The binder covers a surface of a DUF2384 domain-containing protein from Microvirga sp. VF16 where short strands and an acidic loop lie between helices. It is a nanobody, with three binding loops called CDR1, CDR2 and CDR3. All structures and outcomes here are computed, and none is a laboratory measurement.

Target sequence: MEAFTEAVAEAIAEHHRAGRSVYGTDADGDLCEFPPEGPLRKLSEVEVEIVLRVVDWAGSLEQAWAWYRRQALPGFGGLTADELVKHGRAEAVRSYLDRVGSGGFA

Starting binder: QVQLVESGGGLVQPGGSLRLSCAASRSVSNIANMGWYRQAPGKERESVASHPSLAPPNYADSVKGRFTISRDNAKNTVYLQMNSLKPEDTAVYYCTTRLRRDSPLSWGQGTQVTVSS

The two are predicted to dock like this:
């Protein structure tokens, strides 16, 4: 059960018009994604771990999640971090981030 | 680690108002469940208000209608507007944050609020 204030609802709509998900905590205290289409999705601990590792480099949470979902990682055949995690290869992503040292990106 | 710094505490007469601020060191606080706890002398810490970023805030019964928590995400800051203050509201007020409900809270250092004649 999710209820939004008028100001929060407008901020969400602005992001959704741009095709961007909104991220945050729901009424139960769970960290979720609210995509432009479909219901709230609880974020996995692994996804949050990886995104938070890159947020300072990316400059914002939005840019960090954009990287997670859309940026192909060098040396992984065109796969994104999201795709690698969904296929059980989270450790490959962690190792990549360890190798780049400061959260750098290709 | 998110660092939290409270301000705005002080001495106020019964019926008065104060606005507490909590500045967070990182923008990750903007998606977190932010909150306020308080601890009166000799008592346990108690939740006063909490504000999930995608849901309405919650309040302790003792403060409903008098206190309002709000967020300013552009400033990484959370506020507690306290109206109609009573001597019973005298406490150290702590800002808190948590990204996931199964994680420990992070705490600020606290700010003293004293309501006295």
């Amino acid at each position: 059960m999710e209820a939004f204030t008028e100001a929060v609802a407008e901020a969400i709509a602005e992001h959704h018009r741009a095709g961007r998900s909104v991220y945050g905590t729901d009424a139960d205290g769970d960290l979720c994604e609210f995509p432009p289409e479909g219901p709230l999705r609880k974020l996995s601990e692994v996804e949050v771990e990886i995104v938070l590792r890159v947020v300072d480099w990316a400059g914002s949470l939005e840019q960090a999640w954009a990287w997670y979902r859309r940026q192909a990682l060098p040396g992984f055949g065109g796969l994104t971090a999201d795709e690698l995690v969904k296929h059980g290869r989270a450790e490959a992503v962690r190792s990549y981030l360890d190798r780049v040292g400061s959260g750098g990106f290709a | 680690q998110v660092q939290l710094v409270e301000s705005g505490g002080g001495l106020v007469q019964p019926g008065g108002s104060l606005r507490l601020s909590c500045a967070a060191s990182r923008s990750v606080s903007n998606i977190a469940n932010m909150g306020w706890y308080r601890q009166a002398p000799g008592k346990e810490r108690e939740s006063v208000a909490s504000h999930p970023s995608l849901a309405p805030p919650n309040y302790a019964d003792s403060v409903k209608g008098r206190f309002t928590i709000s967020r300013d995400n552009a400033k990484n800051t959370v506020y507690l507007q306290m109206n109609s203050l009573k001597p019973e509201d005298t406490a150290v007020y702590y800002c808190t944050t948590r990204l996931r409900r199964d994680s420990p809270l992070s705490w600020g250092q606290g700010t003293q609020v004293t309501v006295s004649s």

Residues are numbered sequentially along each chain, without an antibody numbering scheme. Each trial changes the running best, initially the starting binder, and only improvements are carried forward.

Q: Would changing arginine 26 to histidine and leucine 54 to tyrosine improve predicted binding?

A: No, it is a predicted setback. In CDR1, a salt bridge to target Asp56 gives way to a hydrogen bond and contact with Val55. In CDR2, leucine rests on target Phe4 and Gly24, whereas tyrosine reaches a wider patch including Val8, Ile12 and Phe34. Losing the charge pair or burying a hydroxyl may outweigh the extra packing.

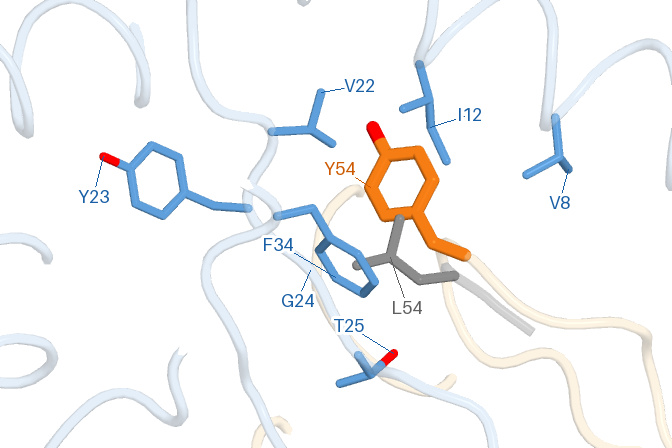
Leucine 54 to tyrosine near target Val8, Ile12 and Phe34, with the old side chain gray, the new one orange and target residues blue. Each close-up shows one of several predicted models, with close polar atoms joined by dashes; the text goes by what most predictions agree on, which may be fewer bonds.

Q: I'm curious: do serine 53 to alanine and arginine 100 to phenylalanine leave the target bound more firmly in the model?

A: Yes, more firmly in the model, and this becomes the running best. Binder Ala53 loses serine's side-chain hydrogen bond to target Thr25, but keeps the backbone bonds and packs against Gly24. In CDR3, Phe100 gives up arginine's hydrogen bond to the target's Leu43 backbone and adds contacts with Leu31 and Val48. A nonpolar ring plausibly suits those two, though either change could be responsible.

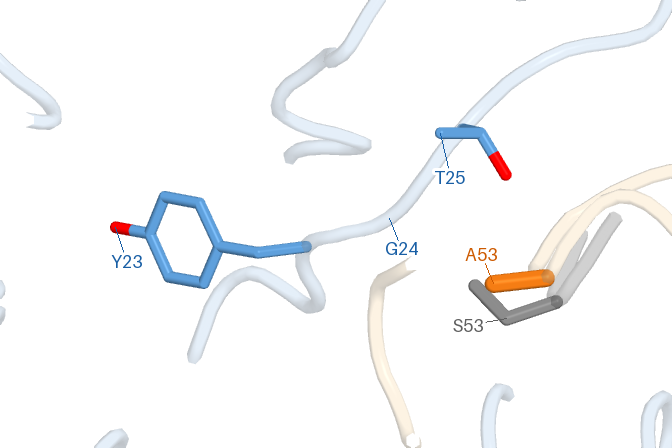
Serine 53 to alanine beside target Tyr23, Gly24 and Thr25.

Q: Do isoleucine 31 to lysine and leucine 99 to arginine enhance predicted binding?

A: No, they greatly reduce predicted binding, and the binder has no reliable placement. Its Ile31 had nestled among target Tyr23, Gly24, Leu31, Leu61 and Trp65, with its Leu99 also against target Leu31. Positive charges are probably costly to bury in such nonpolar surroundings.

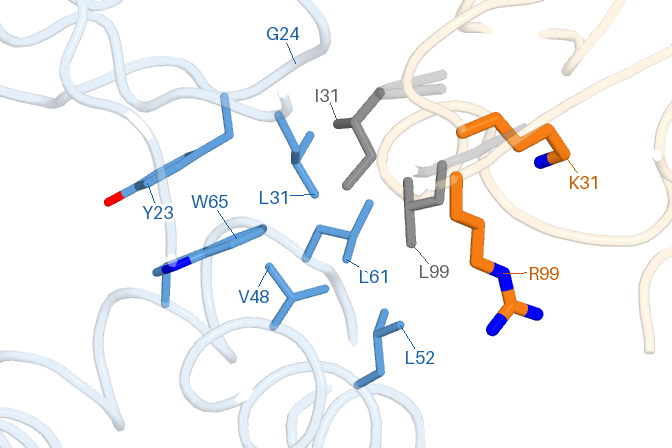
Isoleucine 31 to lysine and leucine 99 to arginine, laid onto the earlier pose near target Tyr23, Leu31 and Trp65.

Q: Which way do valine 28 to glycine and phenylalanine 100 to glycine shift predicted affinity?

A: Downward; predicted affinity drops sharply. Without side chains, binder position 28 only grazes target Leu52, and position 100 loses its packing on Leu31, Glu45 and Val48. The salt bridge from binder Arg26 to target Asp56 also goes. The nonpolar surface is probably left poorly covered, and glycine may loosen both loops.

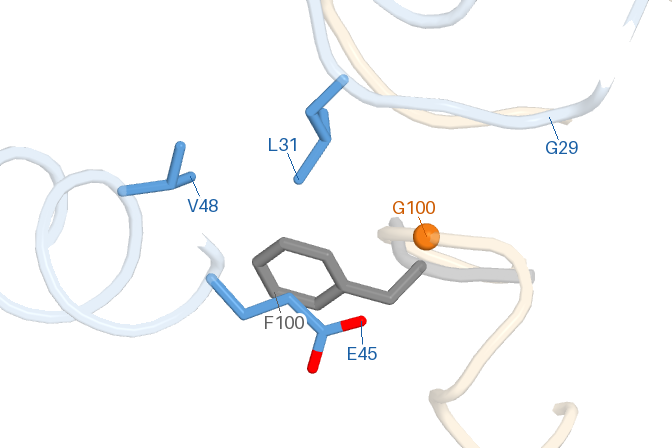
Phenylalanine 100 to glycine beside target Leu31, Glu45 and Val48.

Q: Would isoleucine 31 to phenylalanine, leucine 54 to tyrosine and leucine 99 to asparagine improve on the running best in the model?

A: No, it is a large predicted setback, with no dependable pose. All three original side chains packed on the target's strands, at Tyr23, Gly24 or Leu31. The rings may crowd that surface, and asparagine is a polar substitute for a greasy contact, but the effects cannot be separated.

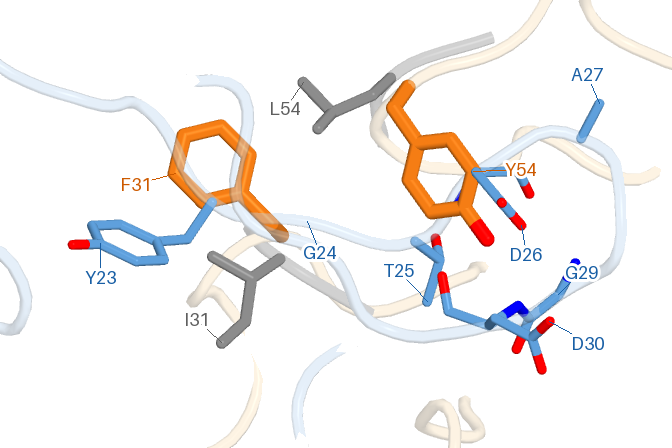
Isoleucine 31 to phenylalanine and leucine 54 to tyrosine, laid onto the earlier pose near target Tyr23, Gly24 and Thr25.

Q: Is the target predicted to be held more firmly with valine 28 to isoleucine and phenylalanine 100 to glycine?

A: No, less firmly in the model. Binder Ile28 preserves valine's contact with target Leu52, while Gly100 again loses the ring's packing, which suggests the ring matters. The drop is smaller than with glycine at both sites, so a nonpolar side chain at 28 appears useful too.

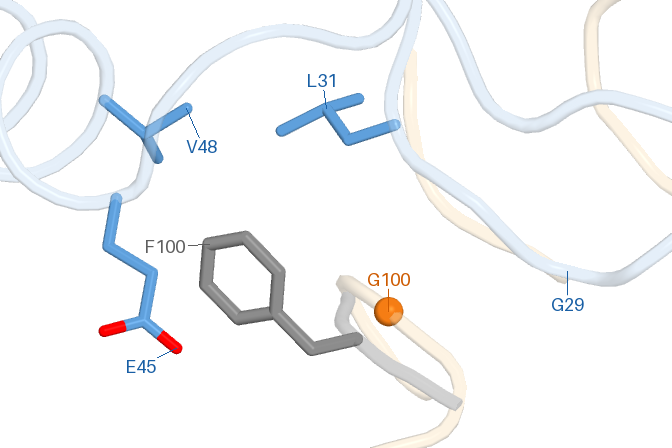
Phenylalanine 100 to glycine near target Gly29, Leu31 and Val48.

Q: Does a variant with serine 27 to threonine, leucine 54 to phenylalanine and arginine 98 to tyrosine enhance modelled binding?

A: No, it greatly reduces modelled binding, and the binder sits differently. Its residue 54 leaves target Tyr23, Gly24 and Thr25 for Leu52, Val55 and Leu61. Binder positions 27 and 98, previously marginal, now meet target Glu45 and Val22 respectively. These new contacts apparently cannot replace the original arrangement along the strand.

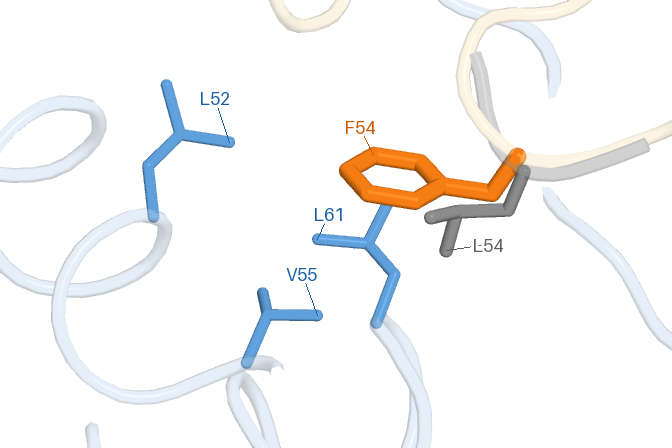
Leucine 54 to phenylalanine near target Leu52, Val55 and Leu61, with the old binder laid onto the new pose.

Q: Predict the direction in which histidine 51 to phenylalanine and leucine 54 to phenylalanine shift affinity.

A: Neither direction; predicted affinity is about unchanged, and the pair is set aside. Binder Phe51 reaches target Phe4, where histidine made no steady contact. Binder Phe54 keeps the backbone bond to target Thr25 and extends to Val8, Ile12 and Phe34. A ring can therefore fit at 54, and the contacts do not explain why more packing brings no gain.

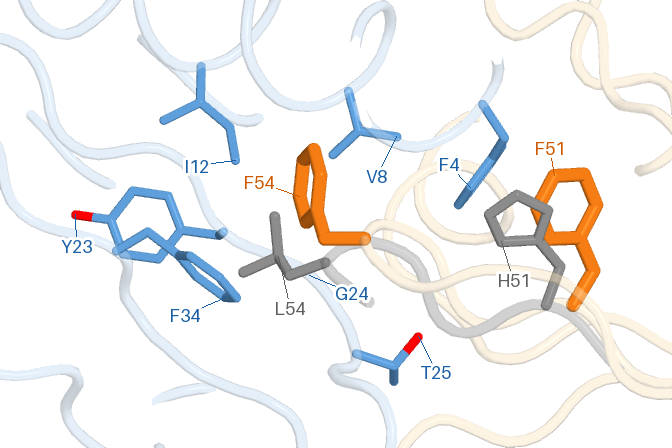
Leucine 54 and histidine 51, each changed to phenylalanine, near target Phe4, Val8, Ile12 and Phe34.

Q: Would swapping in alanine 55 to glycine and serine 103 to arginine improve predicted binding?

A: Yes, a predicted improvement, and both are kept. Binder Gly55 surrenders alanine's packing on target Asp26 and Ala27, but nearby Pro52 picks up Ala27 and Leu54 gains Cys32. Binder Arg103 forms a salt bridge with target Glu45 where serine had no steady partner, although binder Asp102 now lies near that same negative charge. The gain could come from the bridge or a resettled CDR2.

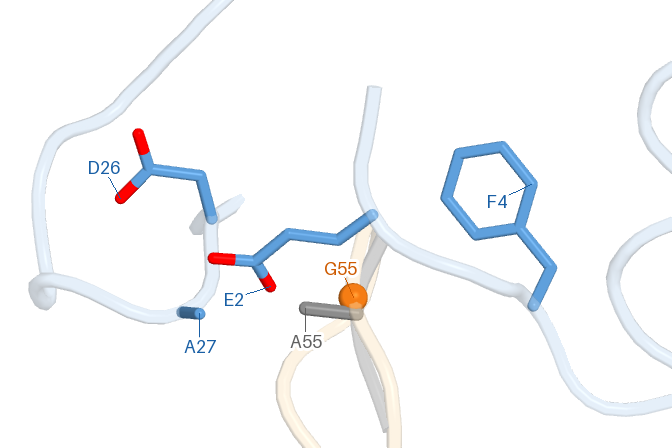
Alanine 55 to glycine near target Phe4, Asp26 and Ala27.

Q: I wonder whether serine 29 to alanine, alanine 32 to glycine and leucine 99 to isoleucine tighten the modelled hold on the target.

A: No, the modelled hold is about as firm. Binder position 29 has no steady contact either way, and 32 still only brushes target Thr25. Binder Ile99 adds target Leu52 to its contact with Leu31, but packing on Trp65 and Thr25 is lost elsewhere, perhaps cancelling any benefit.

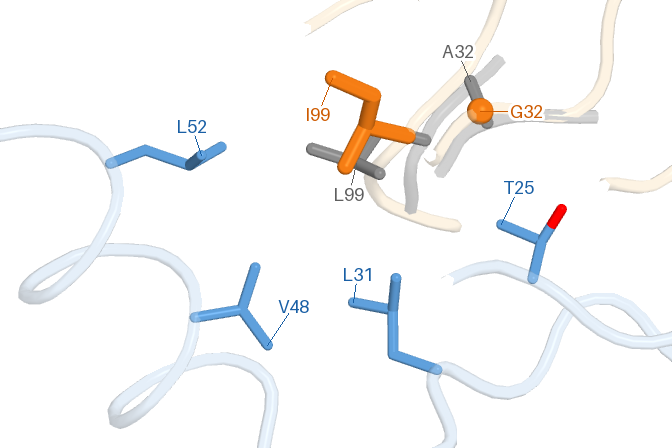
Leucine 99 to isoleucine and alanine 32 to glycine near target Thr25, Leu31 and Leu52.

Q: Do serine 27 to asparagine, leucine 54 to proline and glycine 55 to aspartate enhance predicted binding?

A: No, predicted binding falls steeply, and no convincing pose emerges. Binder Ser27 and Gly55 had little contact, but Leu54 packed on target Ile12, Val22 and Cys32 and bonded to the Thr25 backbone. Proline lacks an amide hydrogen and may disrupt that pairing, while aspartate would bring negative charge toward target Asp26.

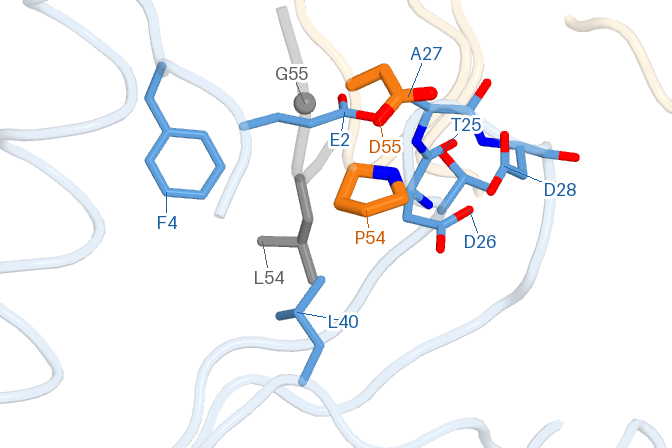
Leucine 54 to proline and glycine 55 to aspartate, laid onto the earlier pose near target Thr25 and Asp26.

Q: Where do arginine 98 to glutamate and arginine 101 to threonine send predicted affinity?

A: Downward; predicted affinity plunges, and the binder's position becomes uncertain. Its Arg98 hardly touched the target, but Arg101 made a salt bridge with target Asp30 and a hydrogen bond to the Asp28 backbone. Threonine cannot reproduce that reach or charge, and glutamate probably adds repulsion from this acidic surface.

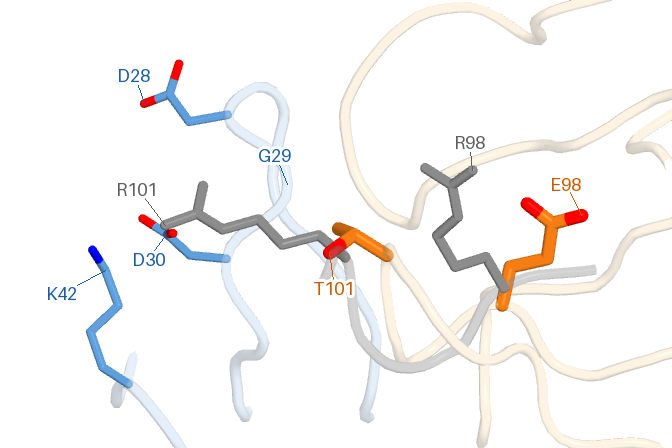
Arginine 101 to threonine and arginine 98 to glutamate, with target Asp28, Gly29, Asp30 and Lys42.

Q: Would leucine 99 to isoleucine and leucine 105 to proline improve on the running best in the model?

A: No, the model sees a lateral change. Binder Ile99 again covers target Leu31 and Leu52, while small contacts with Thr25 and Gly29 disappear elsewhere. Binder position 105 stays clear of the target with either residue. Leucine and isoleucine seem about equally suitable at 99.

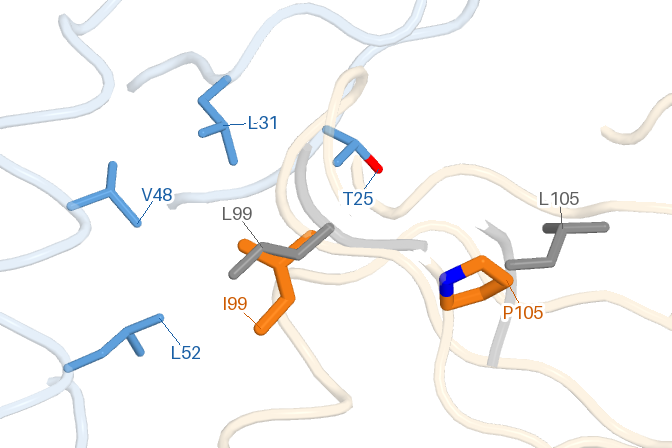
Leucine 99 to isoleucine and leucine 105 to proline, with target Leu31, Val48 and Leu52.

Q: Is the target bound more firmly, by prediction, with alanine 32 to threonine and phenylalanine 100 to tryptophan?

A: No, far less firmly by prediction, with no trustworthy pose. Binder Ala32 sat at the edge of target Thr25, and Phe100 fitted against Leu31, Glu45 and Val48. Both replacements are bulkier, so crowding at either site is plausible.

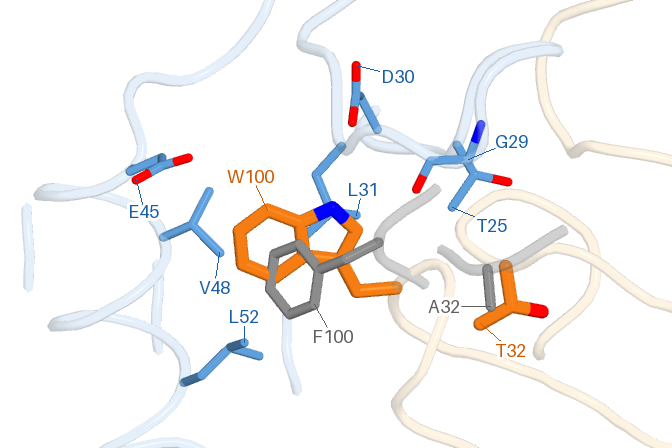
Phenylalanine 100 to tryptophan and alanine 32 to threonine near target Thr25, Leu31 and Val48.

Q: Do serine 29 to alanine, leucine 99 to isoleucine and aspartate 102 to serine enhance predicted binding?

A: Yes, they enhance predicted binding, giving a new running best. Binder Ala29 still makes no steady contact, and Ile99 adds target Leu52. Binder Ser102 replaces a like-charge encounter with hydrogen bonds to target Glu45, which the backbone of binder Arg101 now also bonds. The other two changes appeared in neutral trials, so serine is the likeliest contributor, though it is not tested alone.

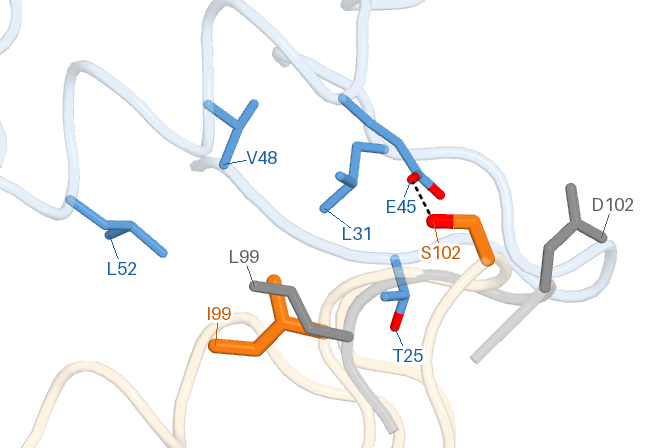
Leucine 99 to isoleucine and aspartate 102 to serine near target Leu31, Glu45 and Leu52.

Q: Predict how proline 56 to lysine, phenylalanine 100 to methionine and arginine 101 to glycine shift affinity.

A: Downward; predicted affinity drops greatly, and the model cannot place the binder with confidence. Its Pro56 rested on target Glu2, Phe100 spanned Leu31 and the helix from Glu45 to Leu52, and Arg101 paired with Asp30. Glycine removes that salt bridge, and flexible methionine may be a poor substitute for a flat ring.

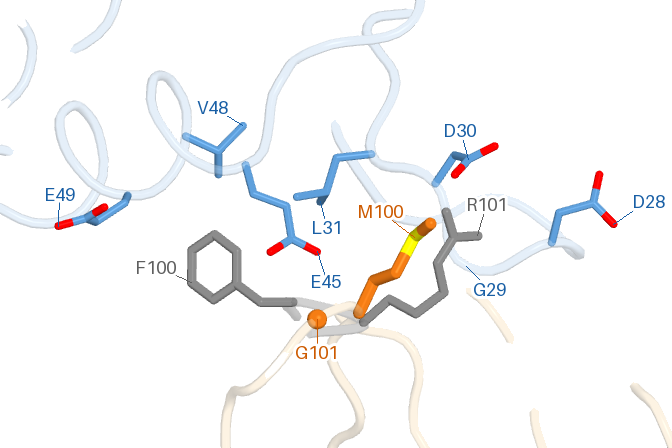
Phenylalanine 100 to methionine and arginine 101 to glycine, laid onto the earlier pose near target Asp30, Leu31 and Val48.

Q: Would phenylalanine 100 to histidine and arginine 103 to leucine improve predicted binding?

A: No, it is a large predicted setback. Binder His100 touches target Asp30 and Val48 but loses Leu31, Glu45, Glu49 and Leu52. Binder Arg103 by now only skims target Glu49, and leucine merely skims Leu52. The smaller, more polar ring is the likelier cause, though losing a positive charge may also matter.

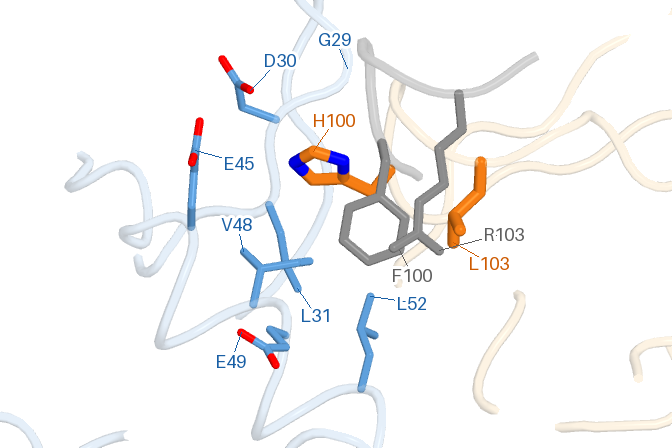
Phenylalanine 100 to histidine and arginine 103 to leucine near target Asp30, Leu31, Val48 and Leu52.

The best design overall carries Ala29, Ala53, Gly55, Ile99, Phe100, Ser102 and Arg103. It is predicted to bind far better than the start, with a confidently modelled interface.

Its sequence: QVQLVESGGGLVQPGGSLRLSCAASRSVANIANMGWYRQAPGKERESVASHPALGPPNYADSVKGRFTISRDNAKNTVYLQMNSLKPEDTAVYYCTTRIFRSRPLSWGQGTQVTVSS

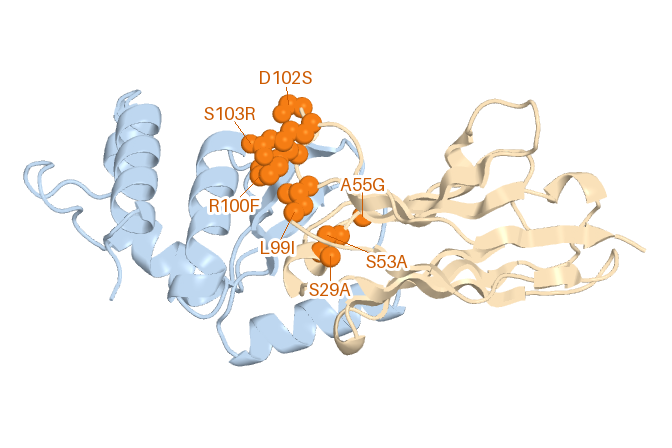
The whole final complex, with the target pale blue, the binder pale orange and side chains that differ from the start as orange spheres.

The predictions favor a binder that hydrogen-bonds to target Thr25 through the backbones of positions 31, 33, 53 and 54, with a small residue at 53 and leucine or phenylalanine at 54. They favor branched nonpolar side chains at binder positions 28, 31 and 99 and phenylalanine at 100, together covering target Tyr23, Leu31, Val48 and Leu52. Around that patch, they favor binder Arg26 facing target Asp56, Arg101 facing Asp30, and a neutral hydrogen-bonding residue at 102 facing Glu45.

With the caution that changes always came in groups, the predictions argue against charge in the nonpolar patch, acidic residues beside the target's own, proline at 54, and glycine, histidine, methionine or tryptophan in place of Phe100. Extra bulk and extra contacts are no guarantee of a better predicted fit.